The target is a 2Fe-2S ferredoxin-type domain-containing protein from Actinomycetes.

Target sequence: MQQPGGDNVTVTVQPKGIVLDVARGQSVYEAAVEQSVRWPTTCEGMGTCHMCFMSVIEGAEHLNSVEPFEAEGLEAVLDPVNEGTLRLACQARPVGDLVVVKRGVRKTA

Starting minibinder: SNKYLFLYLYFFLRAQSERAGEAMLQFMRQNPDMTDEAMLEFIKQFVRNNPQFAEPLYRFFKKLLDEIKDDDPEEAELIRQIIEFLREFLESQ

Predicted starting complex, target first:
Amino acid sequence: MQQPGGDNVTVTVQPKGIVLDVARGQSVYEAAVEQSVRWPTTCEGMGTCHMCFMSVIEGAEHLNSVEPFEAEGLEAVLDPVNEGTLRLACQARPVGDLVVVKRGVRKTA
Amino acid sequence: SNKYLFLYLYFFLRAQSERAGEAMLQFMRQNPDMTDEAMLEFIKQFVRNNPQFAEPLYRFFKKLLDEIKDDDPEEAELIRQIIEFLREFLESQ
């Protein structure tokens, strides 16, 4: 078992159970790309994009603060949509393990 | 559940115009069950009242289908119905 609070943390992406190793300072989205995991988006990484949204169902306290850009898009859709914290994978930089939900996440051939 | 599909649609419409985003938010609040029938009805009425969105929505849903079809066959089926409506709408213009 890895040390708690080590250099990398584990993000588990449900429903498929895909596991990402995320380095300190790395976003969940960046880790996915680096590890050949497709994270659904329709903006193709071209700019600020809310399509990378995910529900954080465990470990939300391990995430960096929500900045104004991220908050602007997410606060309008609070709570009936998810039972956890809604975050953008491209902005989420964990310092501890997470469990998140995002449909369509898959390993690429 | 269609909750993720409603979020994708909301963020897409919000990016197109503030007014379109607001219309989607009102719809979500008025339809907390977020059923397939409610979503399809929203799309039909929105597009009939705002035909300039038909082509952007068509392209959006085609791309979204490719992203999620293997993960959620029920959502994929709803998206196919939306695409079919949009195709027919665009051909009738």
């Amino acid at each position: 078992m890895q040390q708690p609070g080590g250099d990398n943390v584990t993000v588990t992406v449900q429903p498929k159970g895909i596991v990402l190793d995320v380095a300190r300072g790395q976003s969940v989205y960046e880790a996915a790309v680096e590890q050949s995991v497709r994270w659904p988006t329709t903006c193709e990484g071209m700019g600020t994009c809310h399509m990378c949204f995910m529900s954080v169902i465990e470990g939300a306290e391990h995430l960096n603060s929500v900045e104004p850009f991220e908050a602007e898009g997410l606060e309008a859709v609070l709570d009936p949509v998810n039972e956890g914290t809604l975050r953008l994978a491209c902005q989420a930089r964990p310092v501890g393990d997470l469990v998140v939900v995002k449909r369509g996440v898959r390993k690429t051939a | 559940s269609n909750k993720y599909l409603f979020l994708y649609l909301y963020f897409f419409l919000r990016a197109q115009s503030e007014r379109a985003g607001e219309a989607m938010l009102q719809f979500m609040r008025q339809n907390p069950d977020m059923t397939d029938e409610a979503m399809l009805e929203f799309i039909k009425q929105f597009v009939r009242n705002n035909p300039q969105f038909a082509e952007p929505l068509y392209r959006f849903f085609k791309k979204l289908l490719d992203e999620i079809k293997d993960d959620d066959p029920e959502e994929a089926e709803l998206i196919r119905q939306i695409i079919e409506f949009l195709r027919e709408f665009l051909e009738s213009q």

Every structure and every verdict on binding here comes from computational prediction, not from measurement.

## Mutant 1: R14F/K63L/I68K

In the starting binder, R14 forms a salt bridge with target E72, K63 rests against target T42, and I68 grazes target R103 and G104. For R14F/K63L/I68K, the model expects binding to fall sharply, and it finds no reliable bound arrangement. Phenylalanine cannot pair with E72, and a lysine at 68 would bring positive charge toward R103. Either could be responsible.

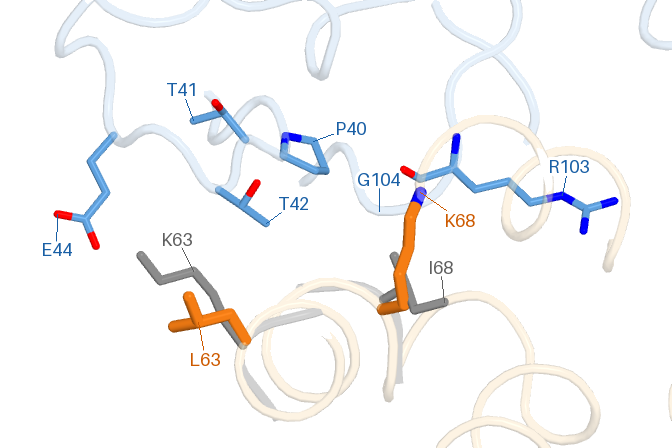
K63L and I68K are laid onto the earlier design's pose near target T42, R103 and G104, with old side chains gray, new ones orange and target residues blue. Each close-up shows one of several predicted models, with close polar atoms joined by dashes; the description keeps to bonds found in a majority of the models.

## Mutant 2: F11Y/F12K

Binder F11, on helix 1, nestles among target H50, M51, F53 and G73, while F12 only brushes M51. In terms of predicted binding, F11Y/F12K is far inferior to the starting design, which remains the current lead. No convincing complex emerges. The largely nonpolar site may have no place for a tyrosine hydroxyl, though the new lysine could also contribute.

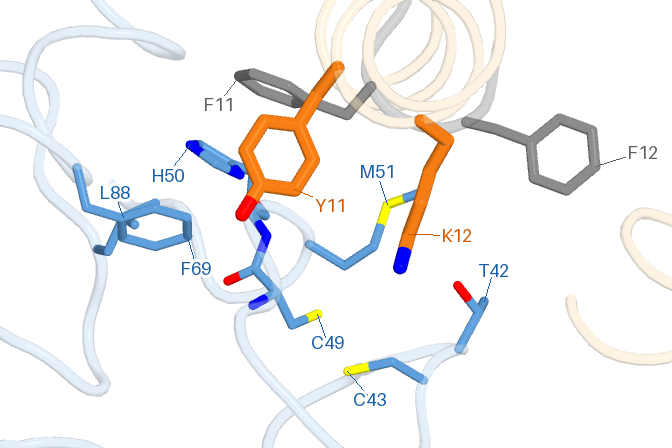
F11Y and F12K are laid onto the earlier design's pose beside target T42, H50 and M51.

## Mutant 3: K3R/L25A

Binder K3 lies against target P80 and V81, and L25, on helix 2, against target A76. K3R/L25A leaves predicted affinity about unchanged, and the current lead stays. R3 forms a salt bridge with target D79, while A25 hardly reaches A76. Either the gain offsets the lost packing or neither position matters much.

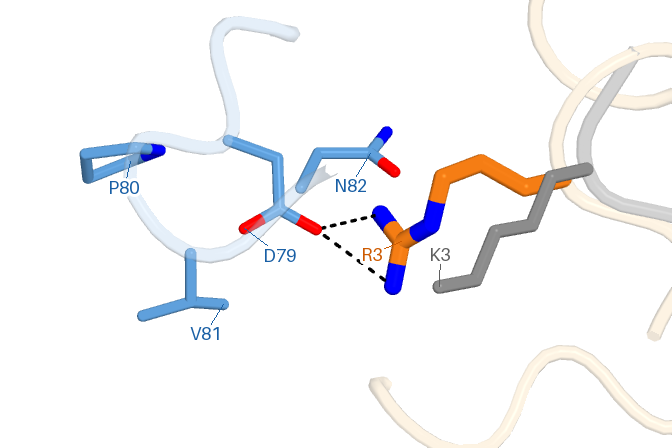
K3R is shown with target D79, P80, V81 and N82.

## Mutant 4: K3N/L7R/D72E

Here K3 changes along with binder L7, which sits among target F53, V77, V81 and L86, and D72, a loop residue paired with target R103. Assessed by prediction, K3N/L7R/D72E badly underperforms the current lead and cannot be placed with confidence. L7R is the likeliest cause, since it puts a charge into a hydrophobic patch that offers little compensation for shedding water.

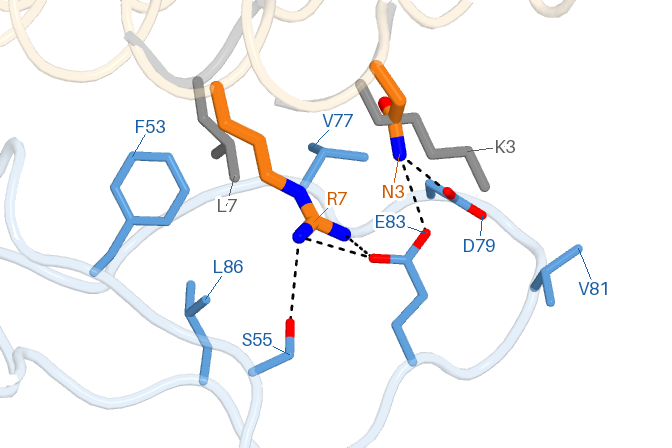
L7R and K3N are shown with target F53, V77, V81 and L86.

## Mutant 5: Y8D/E67D

Binder Y8 contacts target M51 and F53 and hydrogen-bonds to K102. E67, on helix 4, lies against target P40 and forms salt bridges with R38 and R106. For Y8D/E67D, the model expects binding to rise, and this mutant becomes the current lead.

D8 still touches F53 and now pairs with target R103, which loses its bridge to binder D72. D67 keeps the glutamate's partners with a shorter, less flexible side chain. Binder Y4 also gains packing against target S55, and binder M28 against target P80. Well-placed carboxylates plausibly suit this arginine-rich surface, but the credit cannot be divided between the substitutions.

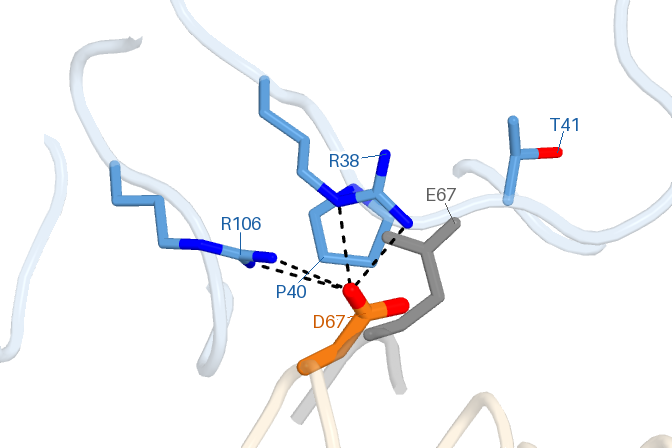
E67D is shown with target R38, P40 and R106.

## Mutant 6: L5F/L64K

Binder L5 and L64 both lie at the fringe of target R103. In terms of predicted binding, L5F/L64K is inferior to the current lead. F5 remains just as marginal, while K64 sets a positive charge close to the arginine. Packing is lost between binder E75 and R103, and between binder M34 and target P80. Charge repulsion is a reasonable explanation.

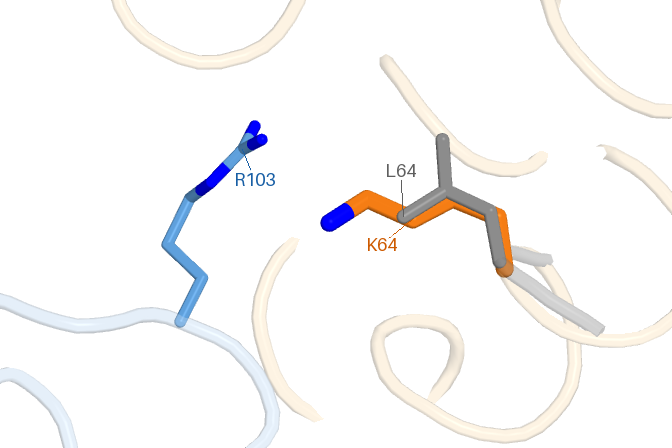
L64K is shown beside target R103.

## Mutant 7: L5N/F12D/R14H

In the current lead, L5 skims target R103, F12 skims target M51, and R14 hydrogen-bonds to target H50. L5N/F12D/R14H lowers predicted affinity greatly, leaving no dependable model of the complex. Histidine lacks arginine's reach and steady charge, and replacing two hydrophobic residues with polar ones may unsettle helix 1.

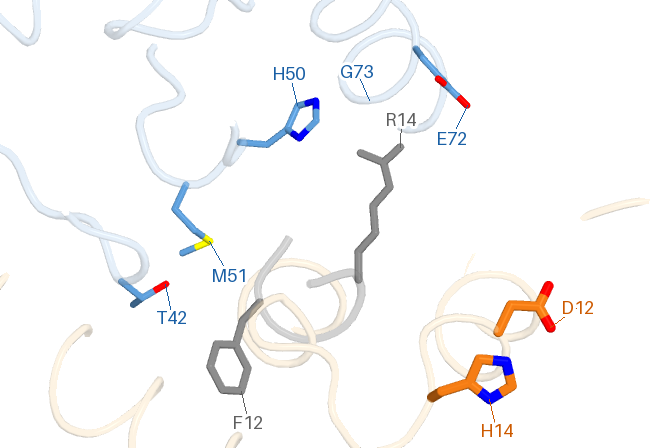
R14H and F12D are laid onto the earlier design's pose near target H50, M51 and E72.

## Mutant 8: D67E/I68D

Binder D67 bridges target R38 and R106 beside P40, and I68 leans on target R103. As modelled, D67E/I68D falls far short of the current lead. D68 gains a salt bridge with R103, but E67 now only grazes its former partners, and binder D71 loses target P15 and its hydrogen bond to the G104 backbone. Glutamate at 67 made its salt bridges in the starting design, so suspicion falls on I68D, which may displace this part of helix 4.

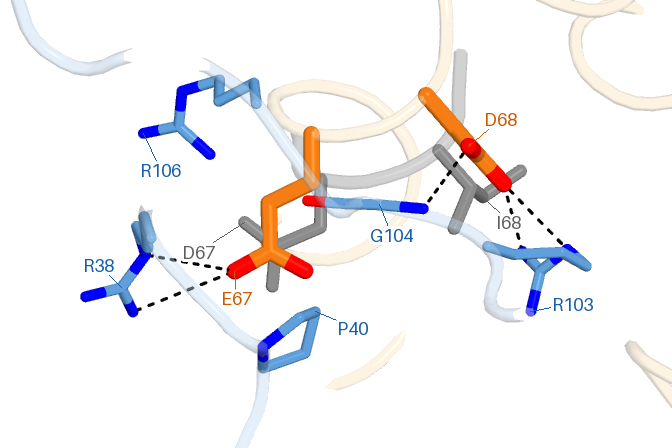
D67E and I68D are shown with target R38, R103, G104 and R106.

## Mutant 9: F11H/D67Q

Binder F11 is surrounded by target H50, M51, F53, G73 and L74, while D67 pairs with target R38 and R106. For F11H/D67Q, the model expects binding to drop steeply and offers no trustworthy pose. Histidine is smaller and more polar than phenylalanine, and neutral glutamine cannot form salt bridges, so both sites probably suffer.

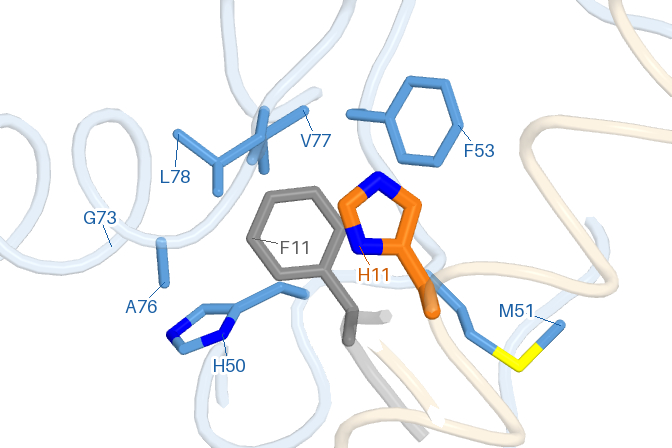
F11H is shown among target H50, M51, F53 and G73.

## Mutant 10: E18P/S92A

Neither binder E18, on helix 2, nor S92, on helix 5, makes lasting contact with the target. In terms of predicted binding, E18P/S92A is superior and becomes the current lead. The new residues also stay clear of the target, and binder M28 loses target P80, so contacts do not explain the gain. Proline near the start of a helix and helix-favoring alanine might steady the fold.

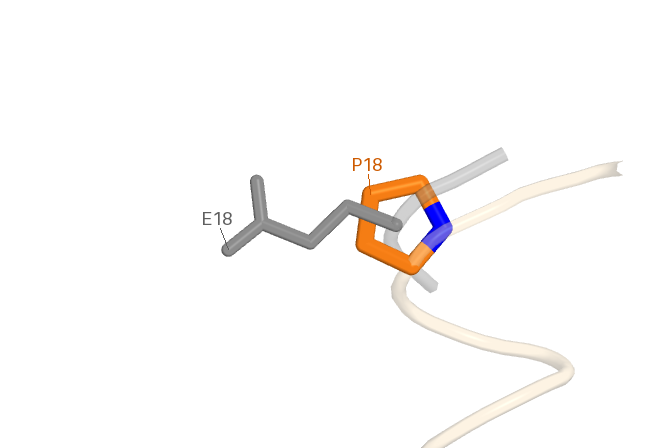
E18P is shown with no target residue close enough to draw.

## Mutant 11: M28I/E75R

Binder M28 lightly touches target V77 and V81, and E75 lies along target R103 in a salt bridge. M28I/E75R lowers predicted affinity relative to the current lead. I28 settles against V77, but R75 leaves the interface, and binder D72 pairs with R103 instead. Binder Y4 trades target V101 and R103 for F53, and binder L7 loses target L86. The charge reversal probably costs more than the new packing returns.

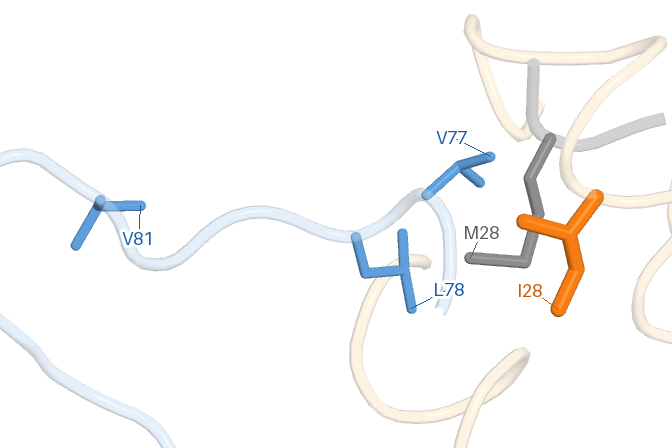
M28I is shown with target V77, L78 and V81.

## Mutant 12: K63R/D67F/E75G

Binder K63 sits near the like-charged target R38, D67 pairs with R38 and R106, and E75 pairs with R103. In the prediction, K63R/D67F/E75G underperforms the current lead.

R63 touches target T42 and hydrogen-bonds to the T41 backbone. F67 lies against target R38 and P40, with a backbone hydrogen bond to R106, and binder D66 picks up a salt bridge to R38. However, G75 contributes no lasting contact, and binder D8 loses its bridge to R103. The new interactions apparently fail to repay the lost charge pairs.

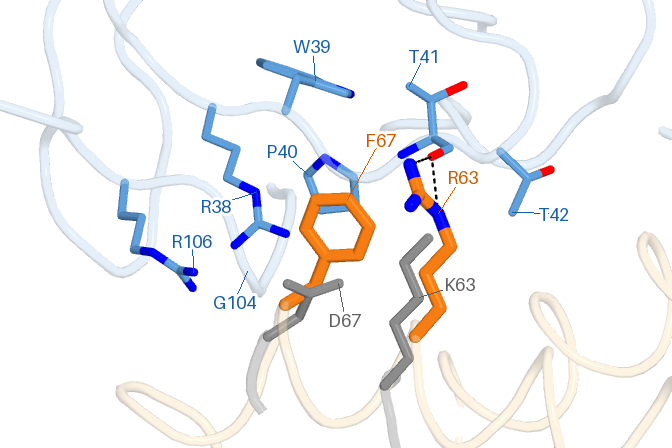
D67F and K63R are shown with target R38, P40, T41, T42 and R106.

## Mutant 13: R14S/L64R/D70E

Binder R14 pairs with target E72, while L64 and D70 just reach target R103 and K16, respectively. For R14S/L64R/D70E, the model expects binding to fall far below that of the current lead. None of the new residues stays in touch with the target, and the bridge from binder D8 to R103 disappears. Serine is too short and uncharged to replace R14, and a cation at 64 may again disturb the surroundings of R103.

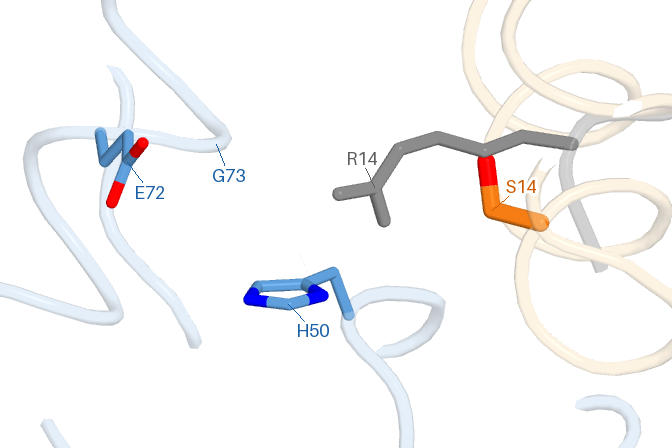
R14S is shown near target H50, E72 and G73.

## Mutant 14: F11Q/D70N

Binder F11 fits against target H50, F53 and G73, and D70 grazes target K16. In terms of predicted binding, F11Q/D70N is far inferior to the current lead, with no credible docked structure. Because D70 is peripheral, losing the ring is the likelier cause. That fits the tyrosine and histidine mutants, which also made position 11 more polar.

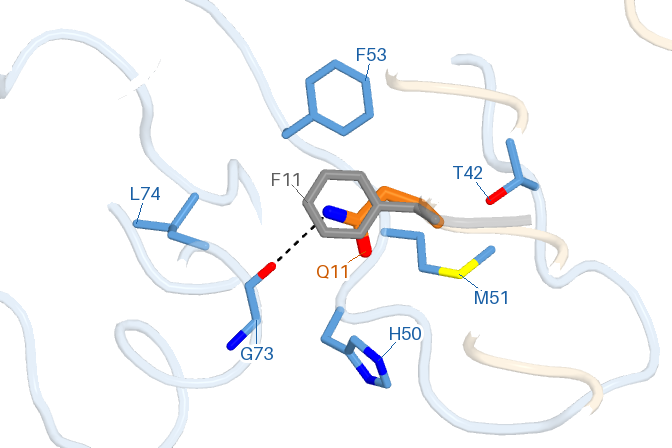
F11Q is shown among target H50, M51, F53, G73 and L74.

## Mutant 15: L25M/I68P

Binder L25 contacts target A76, and I68 contacts target R103. L25M/I68P cuts predicted affinity drastically, and the binder's placement becomes uncertain. Methionine is a mild change at a position that accepted alanine. Proline more probably does the damage by distorting helix 4 between D67 and D71.

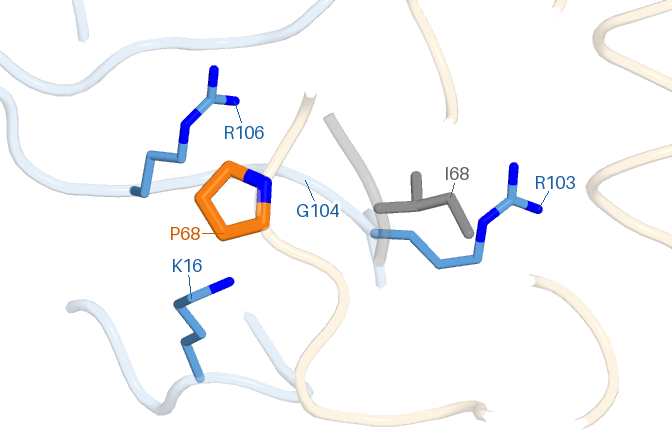
I68P is laid onto the earlier design's pose near target K16, R103, G104 and R106.

## Mutant 16: I68F/E75Q

Binder I68 and E75 both rest against target R103, E75 through a salt bridge as well. Assessed computationally, I68F/E75Q trails the current lead by a wide margin. F68 contacts R103 and G104, and Q75 keeps a hydrogen bond to R103 but no charge pairing. Despite gains elsewhere, including a bridge from binder D66 to target R106, binder K3, L7 and D71 lose target V81, L86 and P15, respectively. The bulky ring may shift the binder while the amide weakens its hold on R103.

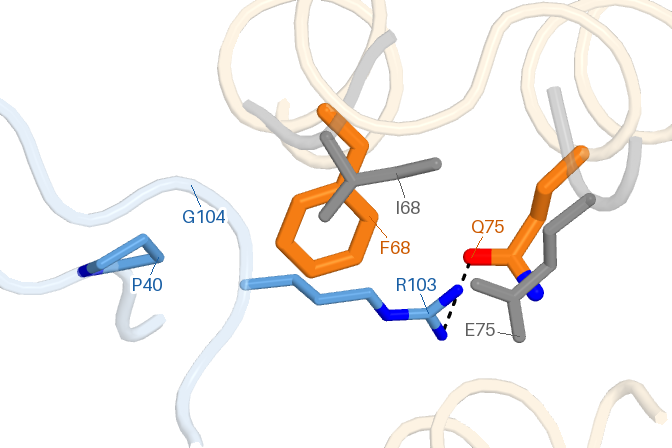
I68F and E75Q are shown with target P40, R103 and G104.

## Mutant 17: K44R/F61L/E91A

Binder K44, F61 and E91, on helices 3, 4 and 5, have no persistent contact with the target. For K44R/F61L/E91A, the model expects binding to rise, making this mutant the current lead. The new residues also lie outside the interface. Binder F6 gains target V77 and D72 pairs with target R103, while K3 and L7 release target V81 and Y4 releases target S55. These mixed shifts give no clear explanation, and the effect may act through the fold.

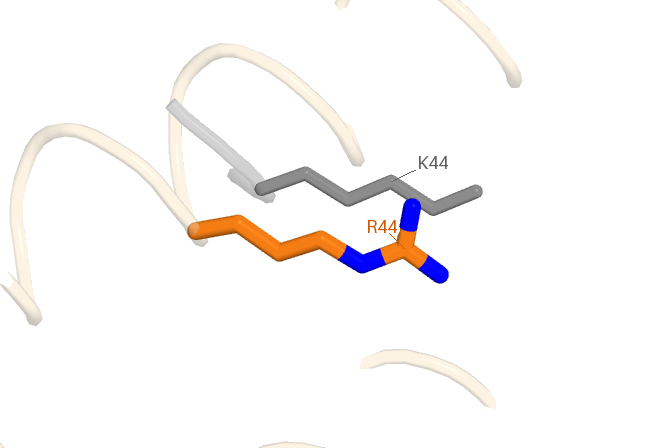
K44R is shown with no target residue close enough to draw.

## Mutant 18: Y4M/D71M

Binder Y4 lies against target P80 and R103. D71 touches target P15, pairs with K16 and hydrogen-bonds to the G104 backbone. In terms of predicted binding, Y4M/D71M is far inferior to the current lead. M4 keeps contact with R103, adding a backbone hydrogen bond, but leaves P80. M71 still touches P15 and K16 but has none of the aspartate's polar bonds, and the bridges from binder R14 to target E72 and from D72 to R103 vanish. Packing alone seems a poor replacement for the carboxylate, though Y4M may share the blame.

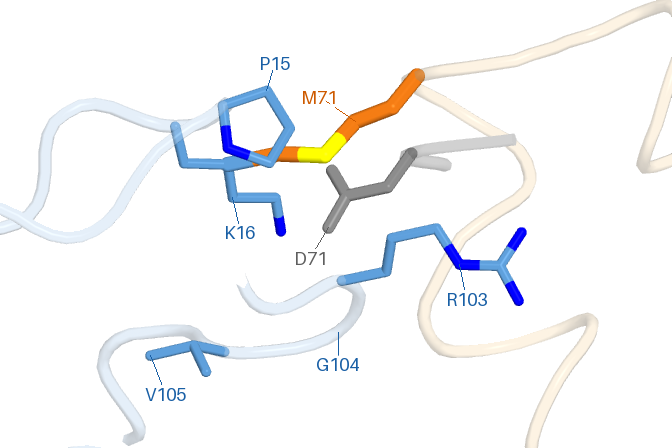
D71M is shown with target P15, K16 and G104.

## What the target wants

The best design is mutant 17, which carries Y8D/E18P/K44R/F61L/E67D/E91A/S92A. It has a confidently modelled interface and is predicted to bind far better than the starting design.

Final sequence: SNKYLFLDLYFFLRAQSPRAGEAMLQFMRQNPDMTDEAMLEFIRQFVRNNPQFAEPLYRFLKKLLDDIKDDDPEEAELIRQIIEFLREFLAAQ

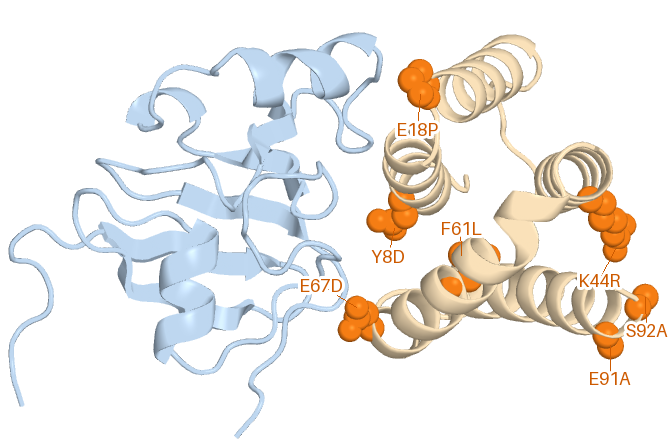
The final complex shows the target in pale blue, the binder in pale orange and side chains that differ from the start as orange spheres.

The predictions favor a hydrophobic face on binder helix 1, with leucine at 7 against target F53, V77, P80 and L86, and phenylalanine at 11 against target H50, F53, G73 and L74. Binder Y4, F6, Y10 and F60 extend the packing, and a long cation at 14 reaches target E72.

For the target's basic surface, they favor carboxylates on the binder: D67 for R38 and R106, D71 for K16 and the G104 backbone, and D8, D72 and E75 around R103. Isoleucine at 68 supplies nonpolar packing against R103. Substitutions away from the interface can also improve predicted binding.

The predictions disfavor polar residues at binder positions 7 and 11, positive charge near target R103, replacing R14 or I68, and removing the charge at 67, 71 or 75. Every mutant combines substitutions, so these preferences are inferred from recurring patterns and chemistry, without any position being tested alone.